# Antibody Fv substitutions at the surface of a phage XkdN-like protein

The binder, an antibody Fv, covers a largely helical surface of a phage XkdN-like protein from Enterococcaceae, where aromatic and aliphatic side chains lie among many charged ones. All structures and outcomes described here come from computational prediction, not measurement.

Target sequence: MNIKSFMMEVVGDTKEVKLDRFEEPFVIEAISETENDRLKKVHTTKRRSKAGNTVKDLDTDKYGDALLARCVKTPDLQDAELQGYYKTEGSATDTLKAMLLAGEYANLTKEVLELNGFNESEDELKEEVKD

Starting design: VH: EVQLVESGGGLVQPGGSLRLSCVASGFTFDDYRMNWVRQAPGKGLEWLSYIRSDGSKIYYADSVKGRFTISRDNAKNSMYLQMNSLRAEDTAVYYCVRAAEPNSFDFLSFDRFSWGQGTLVTVSS VL: DIVMTQSPLSLPVTPGEPASISCRSSQSLVRLSFDLLDWYLQKPGQSPQLLIYLASNHASGVPDRFSGSGSGTDFTLKISRVEAEDVGVYYCMQSVRLLTFGQGTRLEIK

Predicted structure:
Amino acid sequence: MNIKSFMMEVVGDTKEVKLDRFEEPFVIEAISETENDRLKKVHTTKRRSKAGNTVKDLDTDKYGDALLARCVKTPDLQDAELQGYYKTEGSATDTLKAMLLAGEYANLTKEVLELNGFNESEDELKEEVKD
Amino acid sequence: EVQLVESGGGLVQPGGSLRLSCVASGFTFDDYRMNWVRQAPGKGLEWLSYIRSDGSKIYYADSVKGRFTISRDNAKNSMYLQMNSLRAEDTAVYYCVRAAEPNSFDFLSFDRFSWGQGTLVTVSS
Amino acid sequence: DIVMTQSPLSLPVTPGEPASISCRSSQSLVRLSFDLLDWYLQKPGQSPQLLIYLASNHASGVPDRFSGSGSGTDFTLKISRVEAEDVGVYYCMQSVRLLTFGQGTRLEIK
């Protein structure tokens, strides 16, 4: 076994997503496991039950918004000029939400989930099951 | 409130046909994938079929492929299961199951799947 | 496809004692660091009701005596003190690729 063959830079796949209202395409990237684990923990509340169990409660809305914003490489949602235009200073998540129509946000979400291997692609699901 | 109401079950002879309906309310039906799941008396749950929110993709379990046809009519908030060439082993309670589309993070929520109360199909002589 | 295997299939329990149910999948159920594994309880004469989602999260109204654990391919549902109302059949379900259920574990009071 050559351990050095496992020493690779962690660079996620990228994909362009063209949203018609914007002259330039959005660019999304896959999230690293380390960063995804961090987002999941930040948006998970833990409490101790009367029975002594640890109960976890994930805020899926906040986690989902954070994941989507984290996966947008272009535009840079941390850019101060962009955040100022949308009056969402300090929040990449709010900036992304302010930029997009509901349908565009849903489309970008689908693309991010596919890029991160969460959705089955249409190519993988094209086969008919009928005779 | 999300509601899924199955109907169309009943007694049928082997080789016969039935058409099950699932009528949905309390949510935007066009945005959700739908499944049929059945449970024979005293047995476990068996997934049967899936249909995408726009009807563009359909899958069947091998046990029903070629005999059962899933469809949906989004204008009527309804899903259907046409069951042909019925056999004794098709005797079961049939559930419709709503699933969130994978284009939102609802698939990580506690309500990503919703179940109807089921309709009984009995296949016997 | 993904095969789900539960054990035991029959679980007689004395009231007040703990219970443990195992569920194993033929493939990892992890997506985005989430385990797409749910536990359902089907009480007699009822449709399945969600108990635990994403391996360890309680559905609304689920008593604290229930807990889910595990990751990847091995999952466990525990009941710290079984009560009479816990009688029914417990199913694990994967939702990574379509839906596949475990065979069910029938919990009964002995």

Numbering is sequential along each chain. The prefixes H: and L: mark the binder's heavy and light chains, and target residues have no prefix. Initially, H:Phe105, H:Phe107 and H:Leu108 of CDR-H3 lie across Tyr63, Leu67, Leu113 and Phe118, while CDR-L1 spans the surface from Phe118 to Lys40.

(1) Introduced into the starting design, L:Arg97Lys produces no appreciable change in predicted binding. The CDR-L3 arginine only grazes Glu124 and Leu125. Lysine keeps the charge and rests against Glu124, while H:Tyr59 loses its hydrogen bond to the Leu125 backbone. The starting sequence remains the working design.

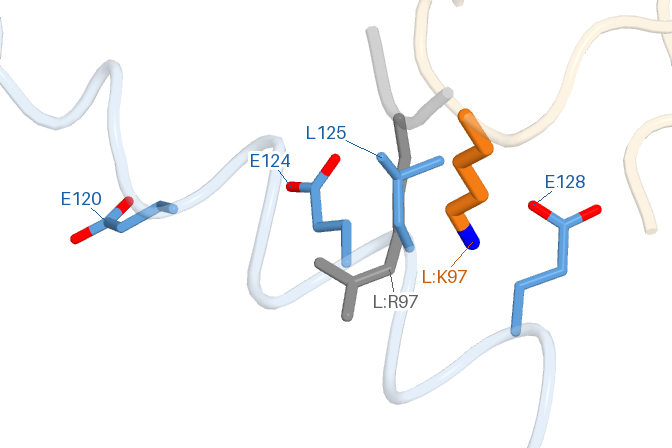
L:Arg97Lys near Glu124 and Leu125, with the old side chain gray, the new one orange and target residues blue. The close-ups each come from a single predicted structure, whose polar contacts are dashed; only those that persist from model to model count as bonds in the text.

(2) The candidate bearing H:Lys57Leu and L:Leu36Lys is predicted to stick to the target far worse than the working design. Beforehand, H:Lys57 in CDR-H2 scarcely reaches Lys126 and Glu127, whereas L:Leu36 in CDR-L1 lies against Phe118. No reliable complex emerges afterwards, and both substitutions are dropped. Placing a charge beside an aromatic patch is a plausible cause, though the two effects cannot be separated.

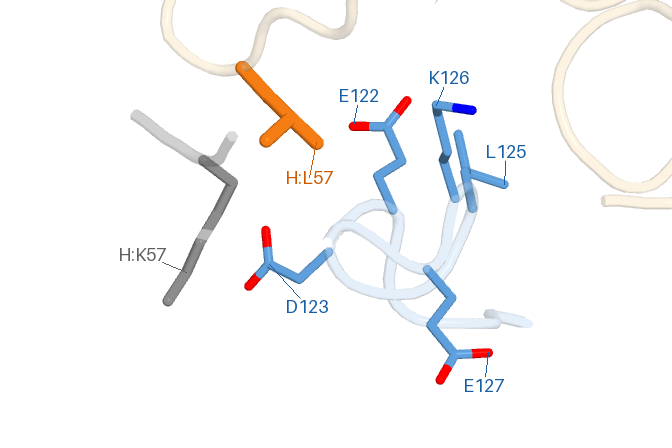
H:Lys57Leu near Lys126 and Glu127.

(3) Predicted affinity following H:Asn103Thr turns out higher. The CDR-H3 asparagine makes only glancing contact with Ala106, Thr109 and Lys110. Threonine settles against Lys110, perhaps because its methyl group suits the lysine's aliphatic stem. The substitution is kept, although H:Tyr59 loses its hydrogen bond to the Leu125 backbone.

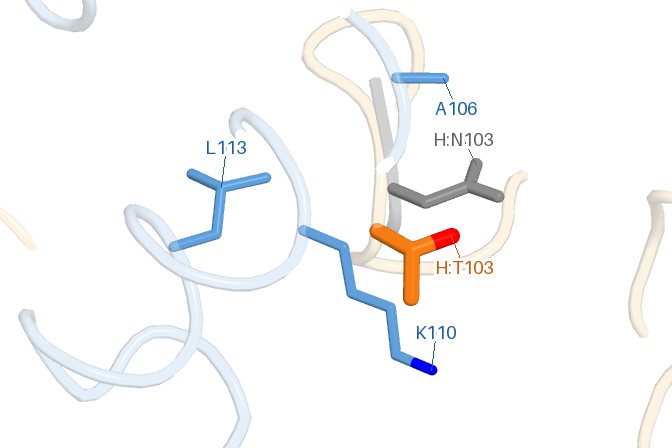
H:Asn103Thr with Ala106, Lys110 and Leu113.

(4) Together, H:Tyr59Lys and H:Ser109Lys produce a gain in computed binding, and both are carried forward. H:59 in CDR-H2 gives up its packing against Leu125 and Glu127. In CDR-H3, where serine only brushes Thr60, H:Lys109 lies along it and forms a salt bridge with Asp61. Elsewhere, H:Phe105 reaches Leu68, H:Arg52 loses its Glu122 salt bridge, and L:Leu32 stops packing against Asn36. The new charge pair may explain the gain, but neither substitution is tested alone.

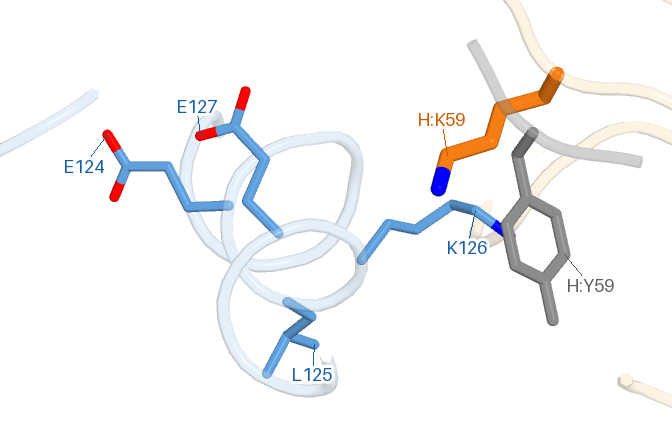
H:Tyr59Lys near Leu125 and Glu127.

(5) With H:Phe107Trp and L:Phe34Gly, the binder is expected to hold the target far less well than the working design. H:Phe107 contacts Phe118, and L:Phe34 in CDR-L1 sits against Lys40, Leu58 and Tyr63. The candidate cannot be placed on the target with confidence and is discarded. Glycine removes a ring and loosens the backbone, while tryptophan may crowd its site, so either could be responsible.

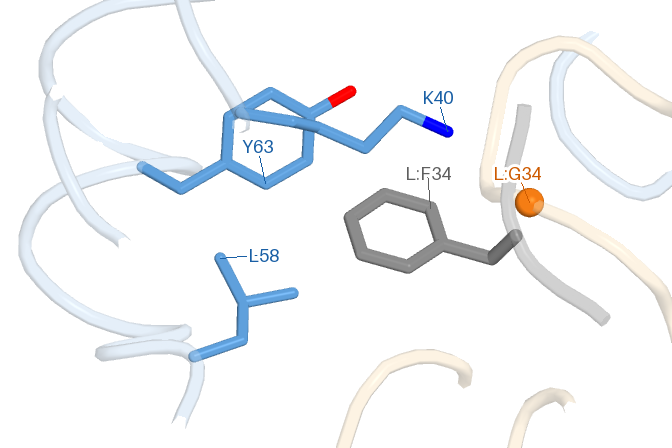
L:Phe34Gly with Lys40, Leu58 and Tyr63.

(6) Modelled affinity following H:Arg52Asn is essentially unchanged. The CDR-H2 arginine now pairs with Asp123, whereas the shorter, neutral asparagine finds no stable partner. New packing of H:Lys59, L:Arg97 and L:Leu98 against Leu125 may compensate. The working design keeps arginine.

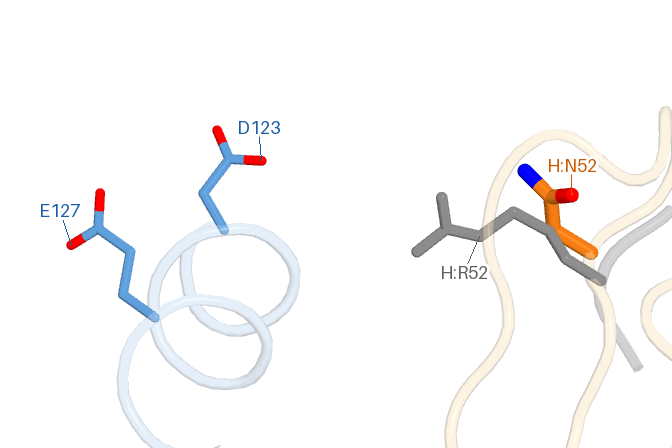
H:Arg52Asn near Asp123 and Glu127.

(7) Introduced into the working design, H:Lys59Ser produces no net change in predicted binding and is not adopted. Neither side chain holds a lasting target contact, which suggests that the gain in candidate 4 does not depend on lysine at this CDR-H2 position.

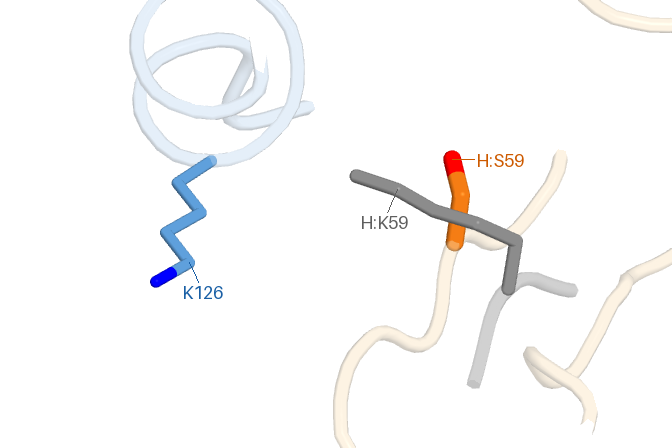
H:Lys59Ser near Lys126.

(8) The binder bearing L:Val96Lys is predicted to stick about as well as the working design, which stays in place. The CDR-L3 valine skims Ser121, and lysine makes no persistent contact. H:Arg33 and H:Lys57 gain salt bridges with Glu124 and Glu128, respectively, while H:Phe105 loses Leu68, with no apparent net benefit.

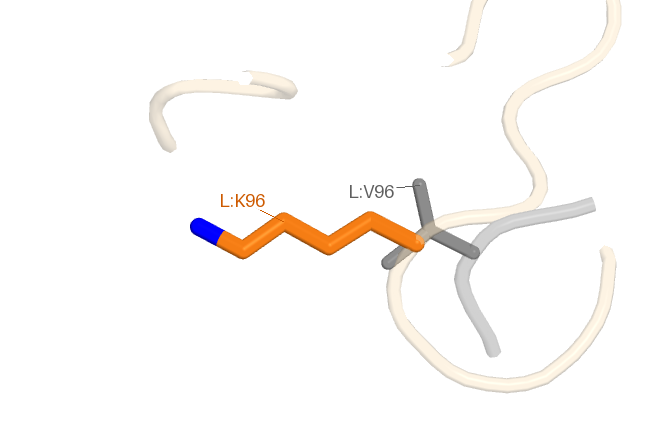
L:Val96Lys, with no target residue close enough to draw.

(9) Computed affinity following L:Ser56Val turns out about the same. Valine converts a marginal CDR-L2 contact with target Lys56 into packing, but a small contact with a flexible side chain may be worth little. Serine is retained.

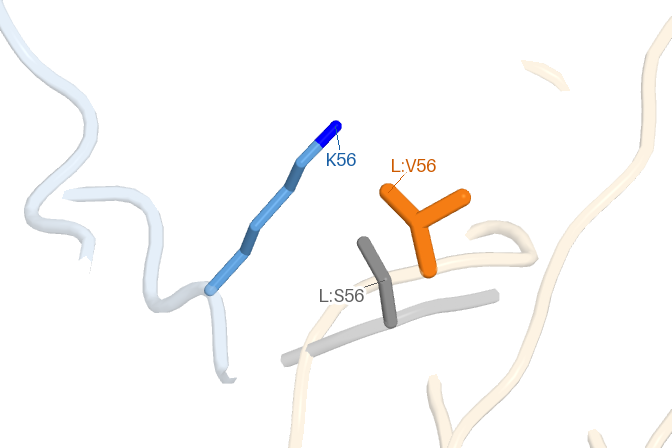
L:Ser56Val beside target Lys56.

(10) The CDR-L1 pair L:Arg31Trp and L:Phe34Gln produces a large loss in predicted binding and is rejected. Tryptophan keeps the arginine's contact with Phe118 and adds Leu113, but glutamine retains only Lys40, giving up Leu58 and Tyr63. The binder shifts, bringing H:Pro102 onto Glu120 and taking H:Phe105 off Leu68. Lost aromatic packing at L:34 would also fit candidate 5, although neither candidate isolates it.

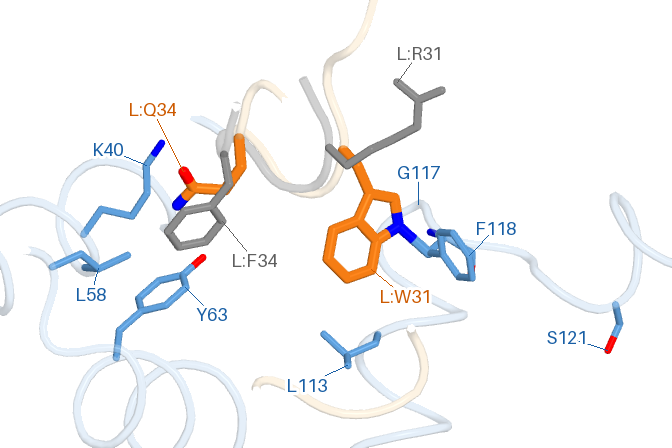
L:Arg31Trp and L:Phe34Gln with Lys40, Leu58, Tyr63, Leu113 and Phe118.

(11) The candidate bearing H:Ser56Asn and H:Pro102Ile is predicted to stick better than the working design and replaces it. H:56 in CDR-H2 has no stable contact before or after. In CDR-H3, proline hardly meets Leu113, Phe118 and Asn119, whereas isoleucine fits against the helix at Lys110, Leu113 and Glu114. H:Thr103 also gains Ala106. Added nonpolar packing is the likelier explanation, though unproven, and the gain comes despite like charges approaching: H:Arg52 near Lys110, and H:Asp106 near Asp61.

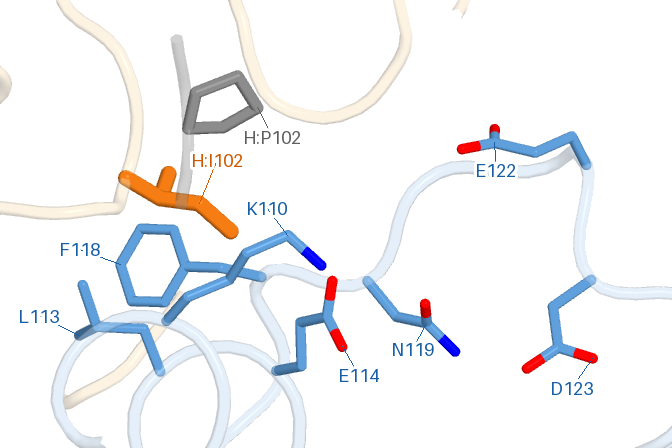
H:Pro102Ile with Lys110, Leu113, Glu114 and Phe118.

(12) Predicted affinity following L:Phe34Trp turns out lower, so phenylalanine stays. Both rings contact Lys40, Leu58 and Tyr63. Elsewhere, L:His58 gains Val55, L:Asp64 pairs with Arg47 and H:Arg52 is no longer close to Lys110, but H:Ile102 loses Lys110 and Glu114. The larger ring may tilt the binder away from that helix.

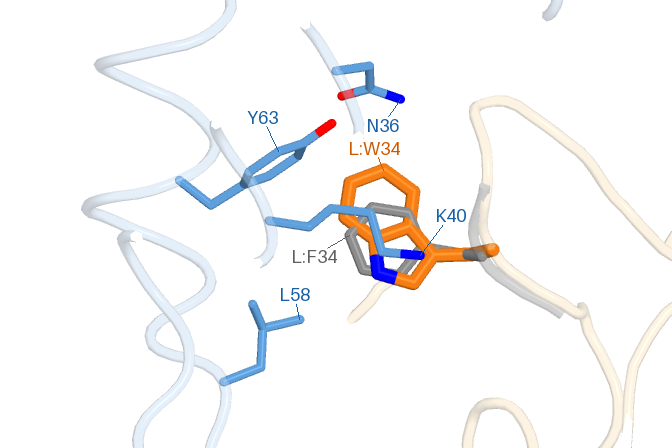
L:Phe34Trp with Asn36, Lys40, Leu58 and Tyr63.

(13) Introduced into CDR-L1, L:Ser33Glu produces a gain in modelled binding and is kept. Serine hydrogen-bonds to target Glu33. Glutamate instead packs against that residue and hydrogen-bonds to the Asp37 backbone, preserving its own backbone bond to Lys40. L:Leu32 also reaches Leu67. These contacts apparently outweigh repulsion from the two nearby target carboxylates.

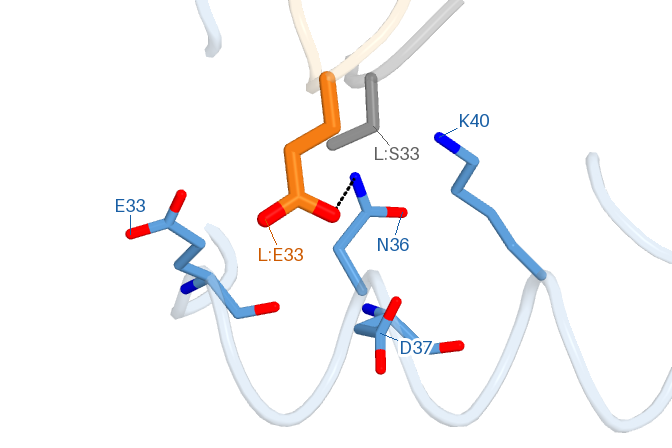
L:Ser33Glu with target Glu33, Asn36, Asp37 and Lys40.

(14) The binder bearing L:Arg31Leu is expected to stick worse than the working design and is set aside. Leucine preserves packing against Gly117 and Phe118 but cannot make the arginine's hydrogen bond to the Gly117 backbone. Neighbouring L:Leu32 also loses Phe118, suggesting that the bond helps position CDR-L1.

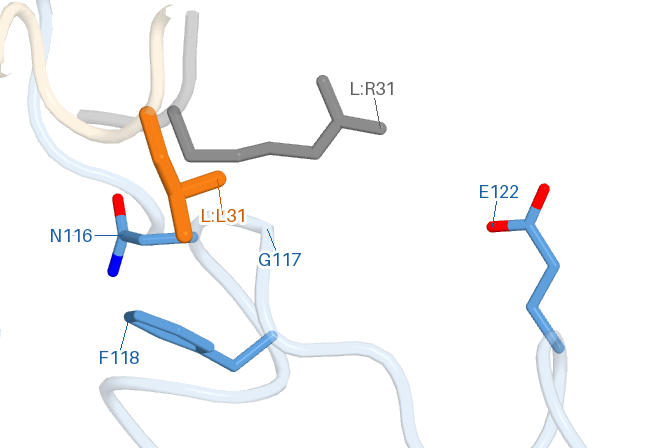
L:Arg31Leu with Asn116, Gly117 and Phe118.

Candidate 13 is the best design overall, with a confidently modelled interface and far better predicted binding than the start. It carries H:Ser56Asn, H:Tyr59Lys, H:Pro102Ile, H:Asn103Thr, H:Ser109Lys and L:Ser33Glu.

Final design: VH: EVQLVESGGGLVQPGGSLRLSCVASGFTFDDYRMNWVRQAPGKGLEWLSYIRSDGNKIKYADSVKGRFTISRDNAKNSMYLQMNSLRAEDTAVYYCVRAAEITSFDFLKFDRFSWGQGTLVTVSS VL: DIVMTQSPLSLPVTPGEPASISCRSSQSLVRLEFDLLDWYLQKPGQSPQLLIYLASNHASGVPDRFSGSGSGTDFTLKISRVEAEDVGVYYCMQSVRLLTFGQGTRLEIK

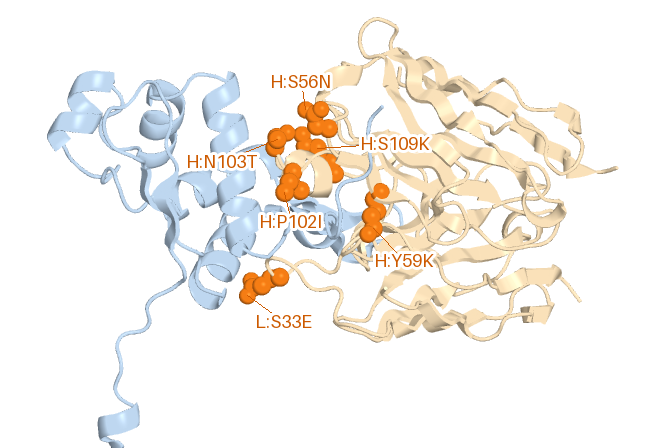
The final complex, with the target pale blue, the binder pale orange and side chains that differ from the start as orange spheres.

The predictions favor an interface carried by CDR-H3 and CDR-L1. H:Phe105, H:Phe107, H:Leu108, L:Leu32 and L:Leu36 cover the hydrophobic surface formed by Tyr63, Leu67, Leu113 and Phe118, although none is varied alone. Threonine is preferred over asparagine at H:103, against Lys110. Paired substitutions also support a branched hydrophobic residue at H:102 and a positive charge at H:109, opposite Asp61.

In CDR-L1, the predictions favor arginine at L:31 and glutamate at L:33, both long enough to hydrogen-bond to the target backbone, and phenylalanine at L:34. They disfavor a larger ring at L:34 and leucine at L:31. Less directly, they warn against removing the L:34 ring, placing a charge at L:36 or enlarging H:107. The single substitutions tried in CDR-H2, CDR-L2 and CDR-L3 make little predicted difference.